Researcher: The target is the DUF1059 domain-containing protein from Imtechella halotolerans.

Target sequence: MGETKKPNIMGKMLLCRDLGFDCDGIIHAKTENEIIRIASEHAAEIHEVEELTSTMIAKIKSAIREEG

Starting minibinder: SLYNYFPFSEKERDIAFDIASEILGDDYSKILMNYDKKTGNPEMDFYSPDGKYKLIFEKDKKTKRIKLTIEDKNGEKREFYLLN

Modeller: All structures and binding outcomes here are computational predictions, with no experimental measurements behind them.

Researcher: Would you expect I31L to help this binder engage the target?

Modeller: Yes, it should help greatly. In the binder's first strand, I31 rests against target I27 and H42, whereas leucine meets G25, I38 and H42. Binder Y47 also gains a hydrogen bond to target E41. Leucine branches farther from the backbone, which may suit this hollow. This becomes the best design so far.

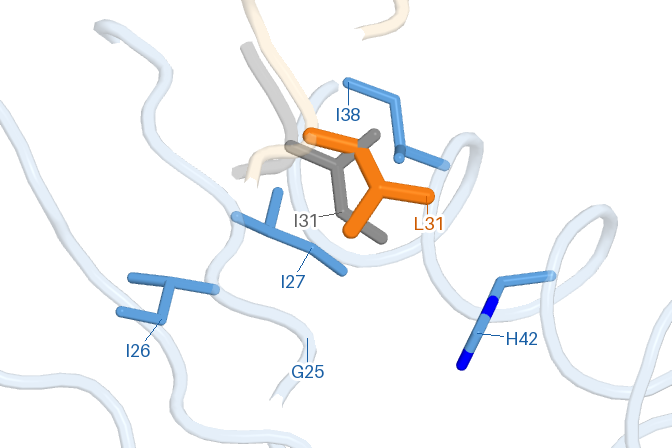
I31L near target G25, I27, I38 and H42, with the old side chain gray, the new one orange and target residues blue. Throughout, dashed lines are the polar contacts of just the one model drawn; the discussion ignores those that don't recur across predictions.

Researcher: Does A16I+K30Y bring stronger binding than the best design so far?

Modeller: Yes, stronger binding is predicted. Tyrosine keeps the strand's backbone hydrogen bond and packing with target H28 and adds contact with target P7. Binder position 16, in the first helix, has no lasting target contact either way. L31 loses target I38, and the Y47 bond disappears. Neither swap can be credited alone, and both carry forward.

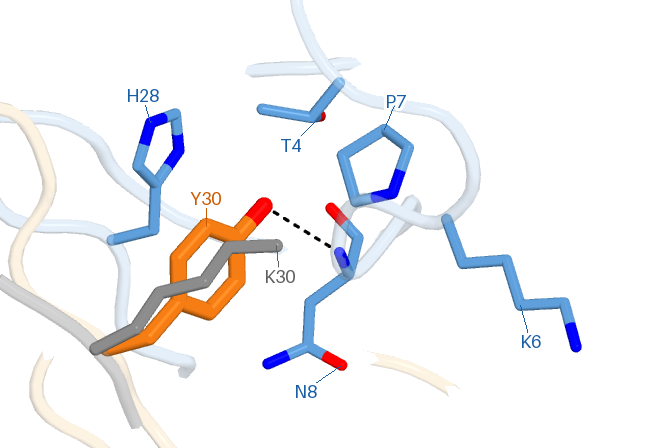
K30Y beside target P7 and H28.

Researcher: Is K37D likely to hurt the interaction?

Modeller: Yes, it likely hurts badly. The binder's loop lysine lies against target I46, hydrogen-bonds to its backbone and forms a salt bridge with E48. Aspartate only grazes target E45 and I46. It is probably too short, and its charge unwelcome among glutamates. K37 stays.

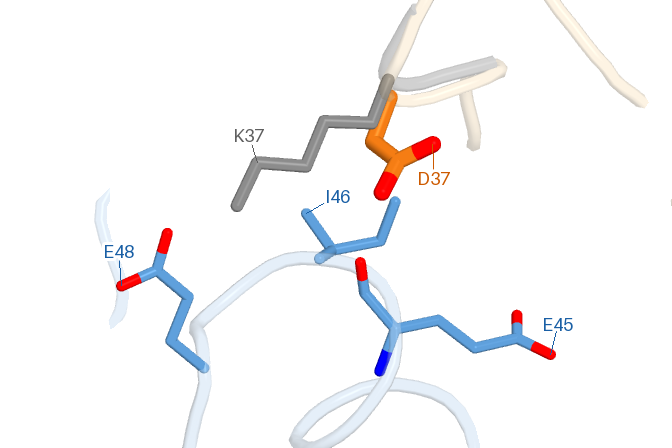
K37D near target E45, I46 and E48.

Researcher: Would you expect Y30F+M33R to improve engagement?

Modeller: No, it should hinder it severely. Phenylalanine holds target H28 but loses P7. In the binder's loop, arginine leaves target D24 for a salt bridge with E45 and contact with I46. The binder shifts, and its Y35 loses target I46. The new charge pair may come at the expense of the overall fit, though neither swap is isolated. Both are dropped.

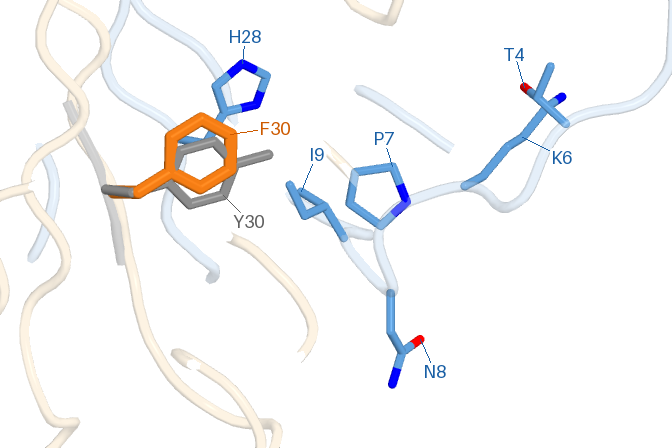
Y30F near target P7 and H28.

Researcher: Does F17W strengthen binding?

Modeller: No, predicted binding roughly matches the best design so far. From the binder's first helix, phenylalanine brushes target T4 and K6, while the larger tryptophan settles against K5 and P7. Extra contact near the target's N-terminus seems to add little, so F17 remains.

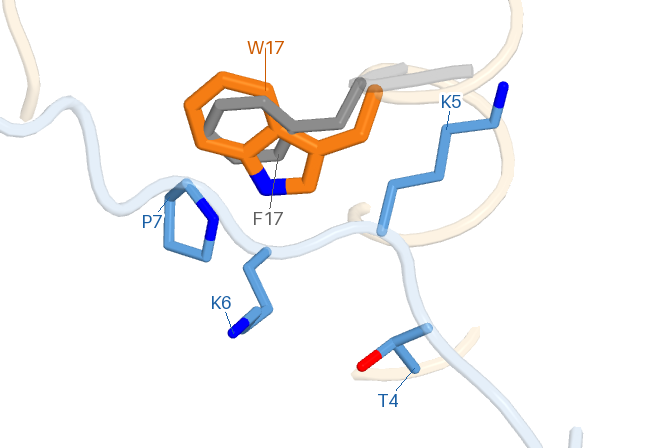
F17W beside target T4, K5, K6 and P7.

Researcher: Could L31Q hurt the interaction?

Modeller: Yes, the predicted loss is large. Leucine sits against target G25, I26 and H42. Glutamine touches I27 instead and hydrogen-bonds to H42. That bond apparently cannot make up for placing a polar amide in a mostly nonpolar spot. L31 is kept.

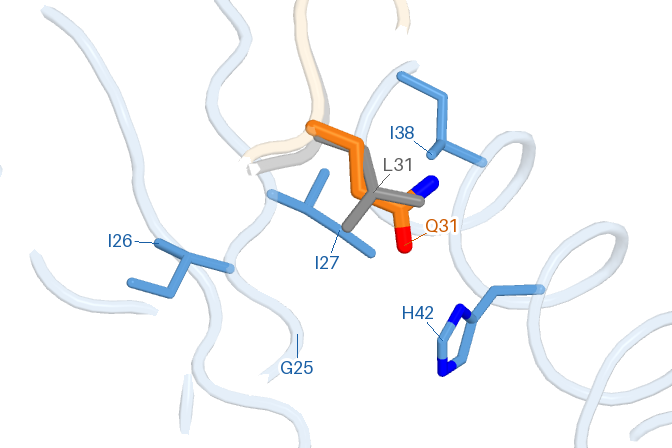
L31Q among target G25, I26, I27 and H42.

Researcher: Should L32V help the binder engage?

Modeller: No, predicted engagement seems unaffected. Valine preserves the strand's backbone bond to target I26 but loses contact with H28. The binder moves, gaining contacts at target N8 and M10 while giving up others at D24 and I46. These changes may cancel out, and the swap is not adopted.

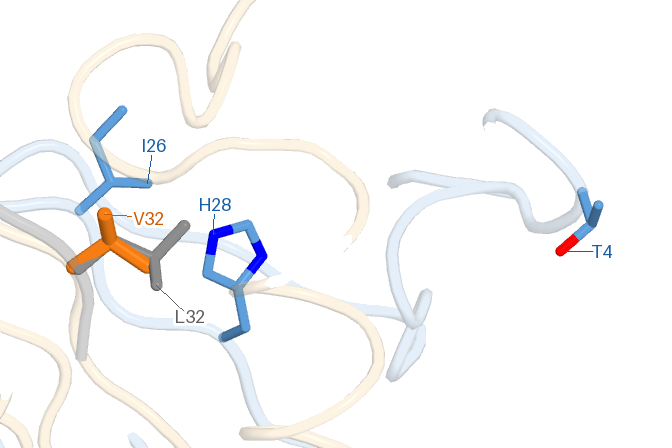
L32V beside target I26 and H28.

Researcher: Does Y30M give stronger binding?

Modeller: No, binding is modelled as about equal. Methionine keeps both the backbone bond and packing with target H28, without reaching P7. Binder Y47 regains its bond to target E41, while L31 loses target I26. So neither an aromatic ring here nor the P7 contact seems essential. Y30 stays.

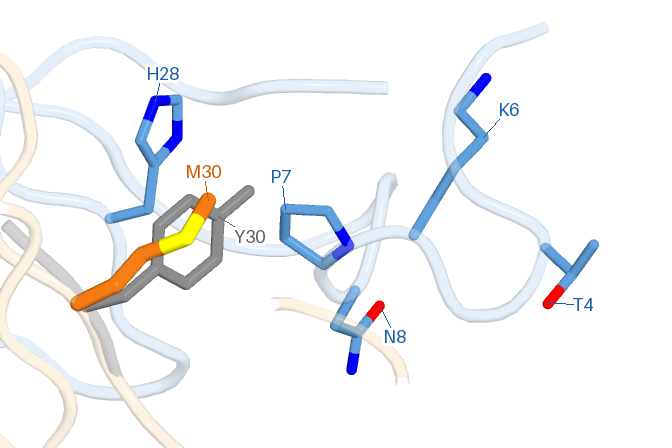
Y30M near target P7 and H28.

Researcher: Is Y35F likely to do harm?

Modeller: No, the interaction probably stays the same. Both rings, on the binder's second strand, lean on target I46, suggesting that the hydroxyl contributes little. The design retains Y35.

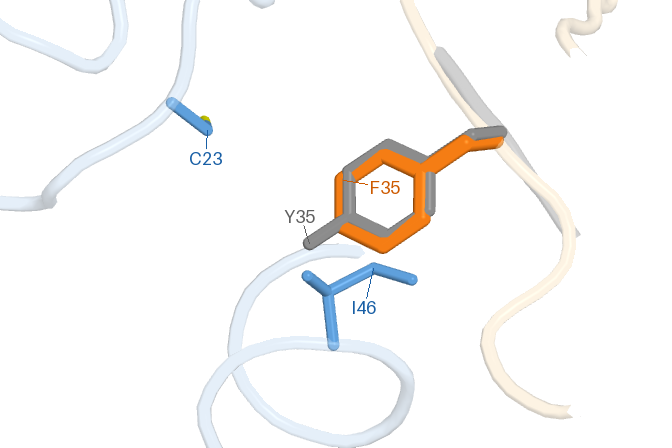
Y35F near target C23 and I46.

Researcher: Would you expect L32V+M33N+K54R to help?

Modeller: Yes, it should help. Valine keeps the backbone bond to target I26 and now packs against that residue rather than H28. Asparagine stays against target D24 and adds a hydrogen bond to its backbone. On the binder's fourth strand, arginine retains the salt bridge to target E45 but not E41. L32V alone was neutral, and the new hydrogen bond is a plausible contributor, but the credit cannot be divided. All three enter the best design so far.

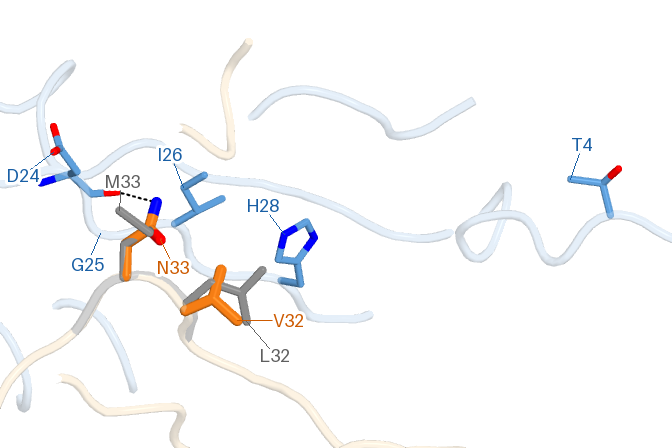
L32V+M33N alongside target D24, G25, I26 and H28.

Researcher: Does D45L make binding stronger?

Modeller: No, predicted binding weakens. This position in the binder's third strand makes no lasting target contact with either residue. Binder Y47 and R54 gain bonds to target E41, while K37 loses its bond to the backbone of target I46. The contacts offer no clear explanation. D45 stays.

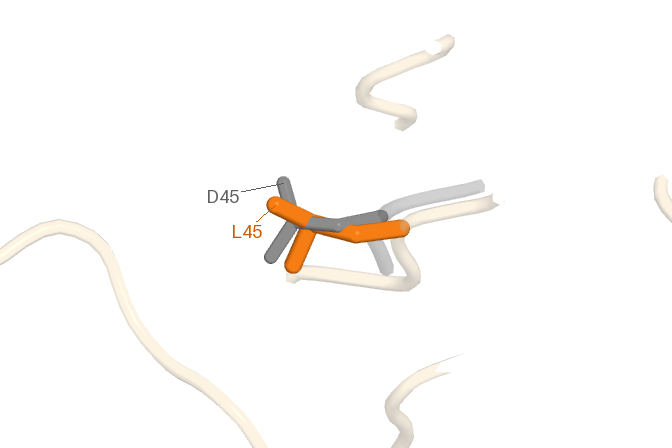
D45L, with no target residue close enough to draw.

Researcher: Is N34V likely to hurt?

Modeller: Yes, it likely does. On the binder's second strand, asparagine skims target H42 and I46, and valine skims G25 and H42. Elsewhere, binder Y3 loses its hydrogen bond to target H28, Y35 loses target I46, and L31 trades target I26 for I27. The harm may be indirect, with branched valine unsettling its neighbours. N34 remains.

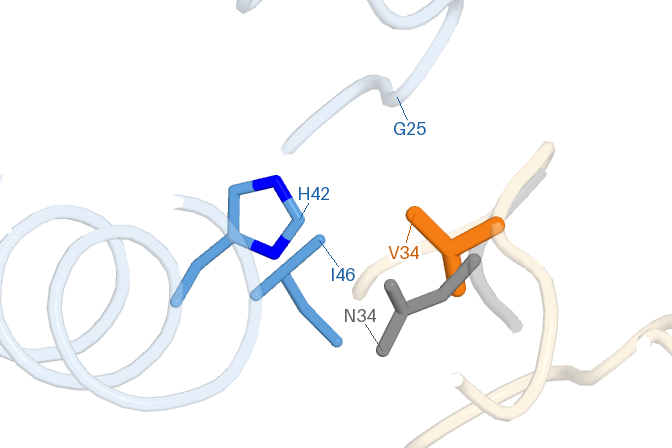
N34V near target G25, H42 and I46.

Researcher: Would Y30H+G51I improve engagement?

Modeller: No, it should hinder it greatly. Histidine preserves the contacts with target H28, and isoleucine presses on target R37, which the binder's loop glycine hardly reached. However, binder Y3 and S29 lose their hydrogen bonds to target H28 and E34, respectively. Replacing glycine might strain the loop, but either swap could be responsible. Neither is kept.

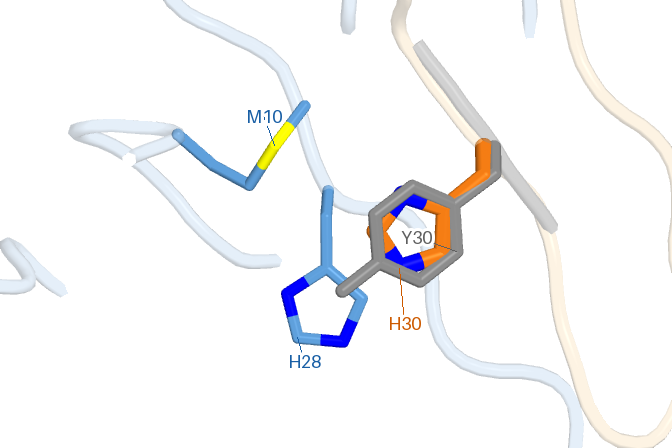
Y30H near target M10 and H28.

Researcher: Does D36S+R54K bring stronger binding?

Modeller: No, binding is predicted to weaken sharply. Binder position 36, in the second strand, has no lasting target contact either way, and lysine keeps the salt bridge to target E45. Yet the binder shifts: N33 loses target D24 and Y35 loses target I46, while N34 and K37 find new bonds to target D24 and D22. The displacement may be the cost, though I can't assign it to one swap. Both are discarded.

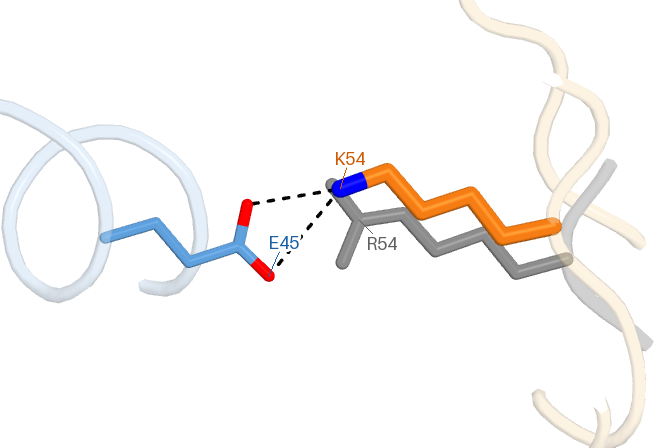
R54K beside target E45.

Researcher: Could Y35K hurt the interaction?

Modeller: Yes, it likely hurts a great deal. Tyrosine rests on target I46, while lysine finds no stable partner. The binder repositions, with L31 trading target G25 and I26 for I27, and N33 losing its bond to target D24. Since phenylalanine was tolerated, a ring here probably helps seat the binder. Y35 stays.

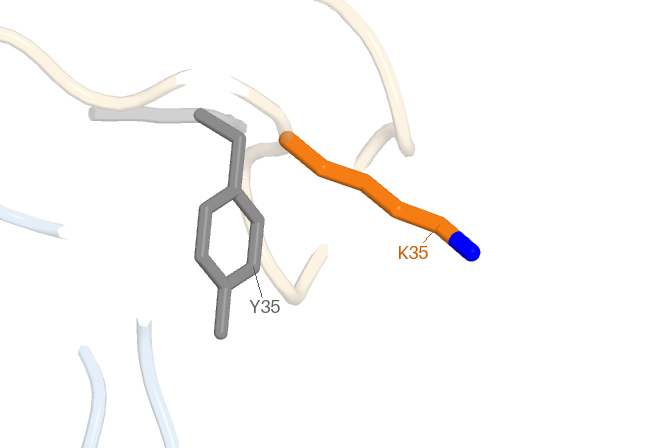
Y35K, with the old binder overlaid on the new pose and no target residue close enough to draw.

Researcher: Would you expect L2F+V32Y+Y35F to help?

Modeller: No, it should hinder engagement severely. Near the binder's N-terminus, phenylalanine keeps target M13 but exchanges I26 for L15 and R65. Y32 retains the contacts with target I26, F35 stays on target I46, and binder D14 now touches target T4. These contacts don't explain the loss. Y35F was neutral in an earlier design, so added bulk at 2 or 32 is a possible cause. None is kept.

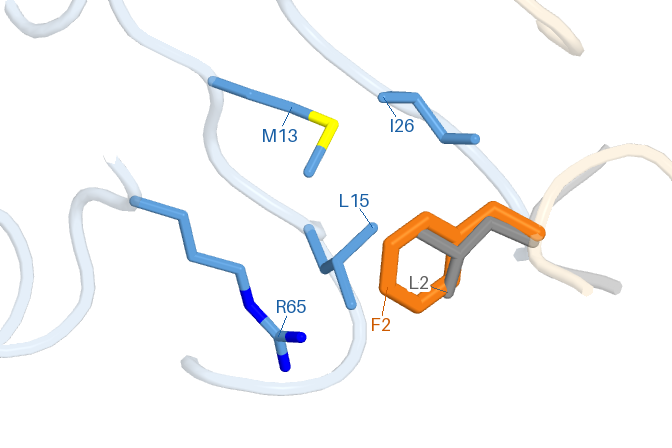
L2F near target M13, L15, I26 and R65.

Researcher: Which design comes out best?

Modeller: The one carrying A16I+K30Y+I31L+L32V+M33N+K54R. It is predicted to bind far better than the start, with a confidently modelled interface.

Its sequence: SLYNYFPFSEKERDIIFDIASEILGDDYSYLVNNYDKKTGNPEMDFYSPDGKYRLIFEKDKKTKRIKLTIEDKNGEKREFYLLN

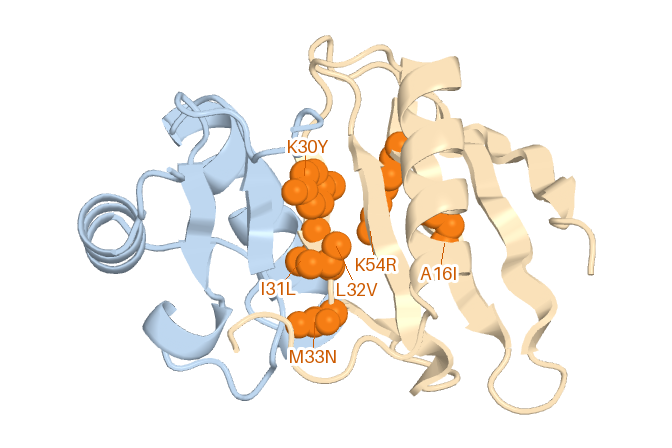
The whole final complex, with the target pale blue, the binder pale orange and side chains that differ from the start as orange spheres.

Researcher: What does this target want from a binder?

Modeller: The predictions favor a strand paired with the target's own, with binder positions 30 and 32 making backbone bonds to target H28 and I26. Tyrosine or methionine suits 30, and leucine or valine suits 32. Between them, leucine at 31 does much better than isoleucine or glutamine against target G25, I26, I38 and H42.

They also favor an aromatic ring at binder 35 on target I46, and long, positive side chains at 37 and 54, near the target's acidic stretch from E45 to E48. Asparagine at 33, bonding to target D24, belongs to a favorable combination. Around this core, binder L2 meets target M13 and I26, Y3 bonds to target H28, D27 pairs with target K30, S29 bonds to target E34, and Y47 rests on target I38.

The predictions argue against aspartate at binder 37, lysine at 35, glutamine at 31, valine at 34 and leucine at 45. Combinations adding bulk at 2 and 32, arginine at 33 or isoleucine at 51 also fare poorly, so a new contact alone is no assurance of better predicted binding.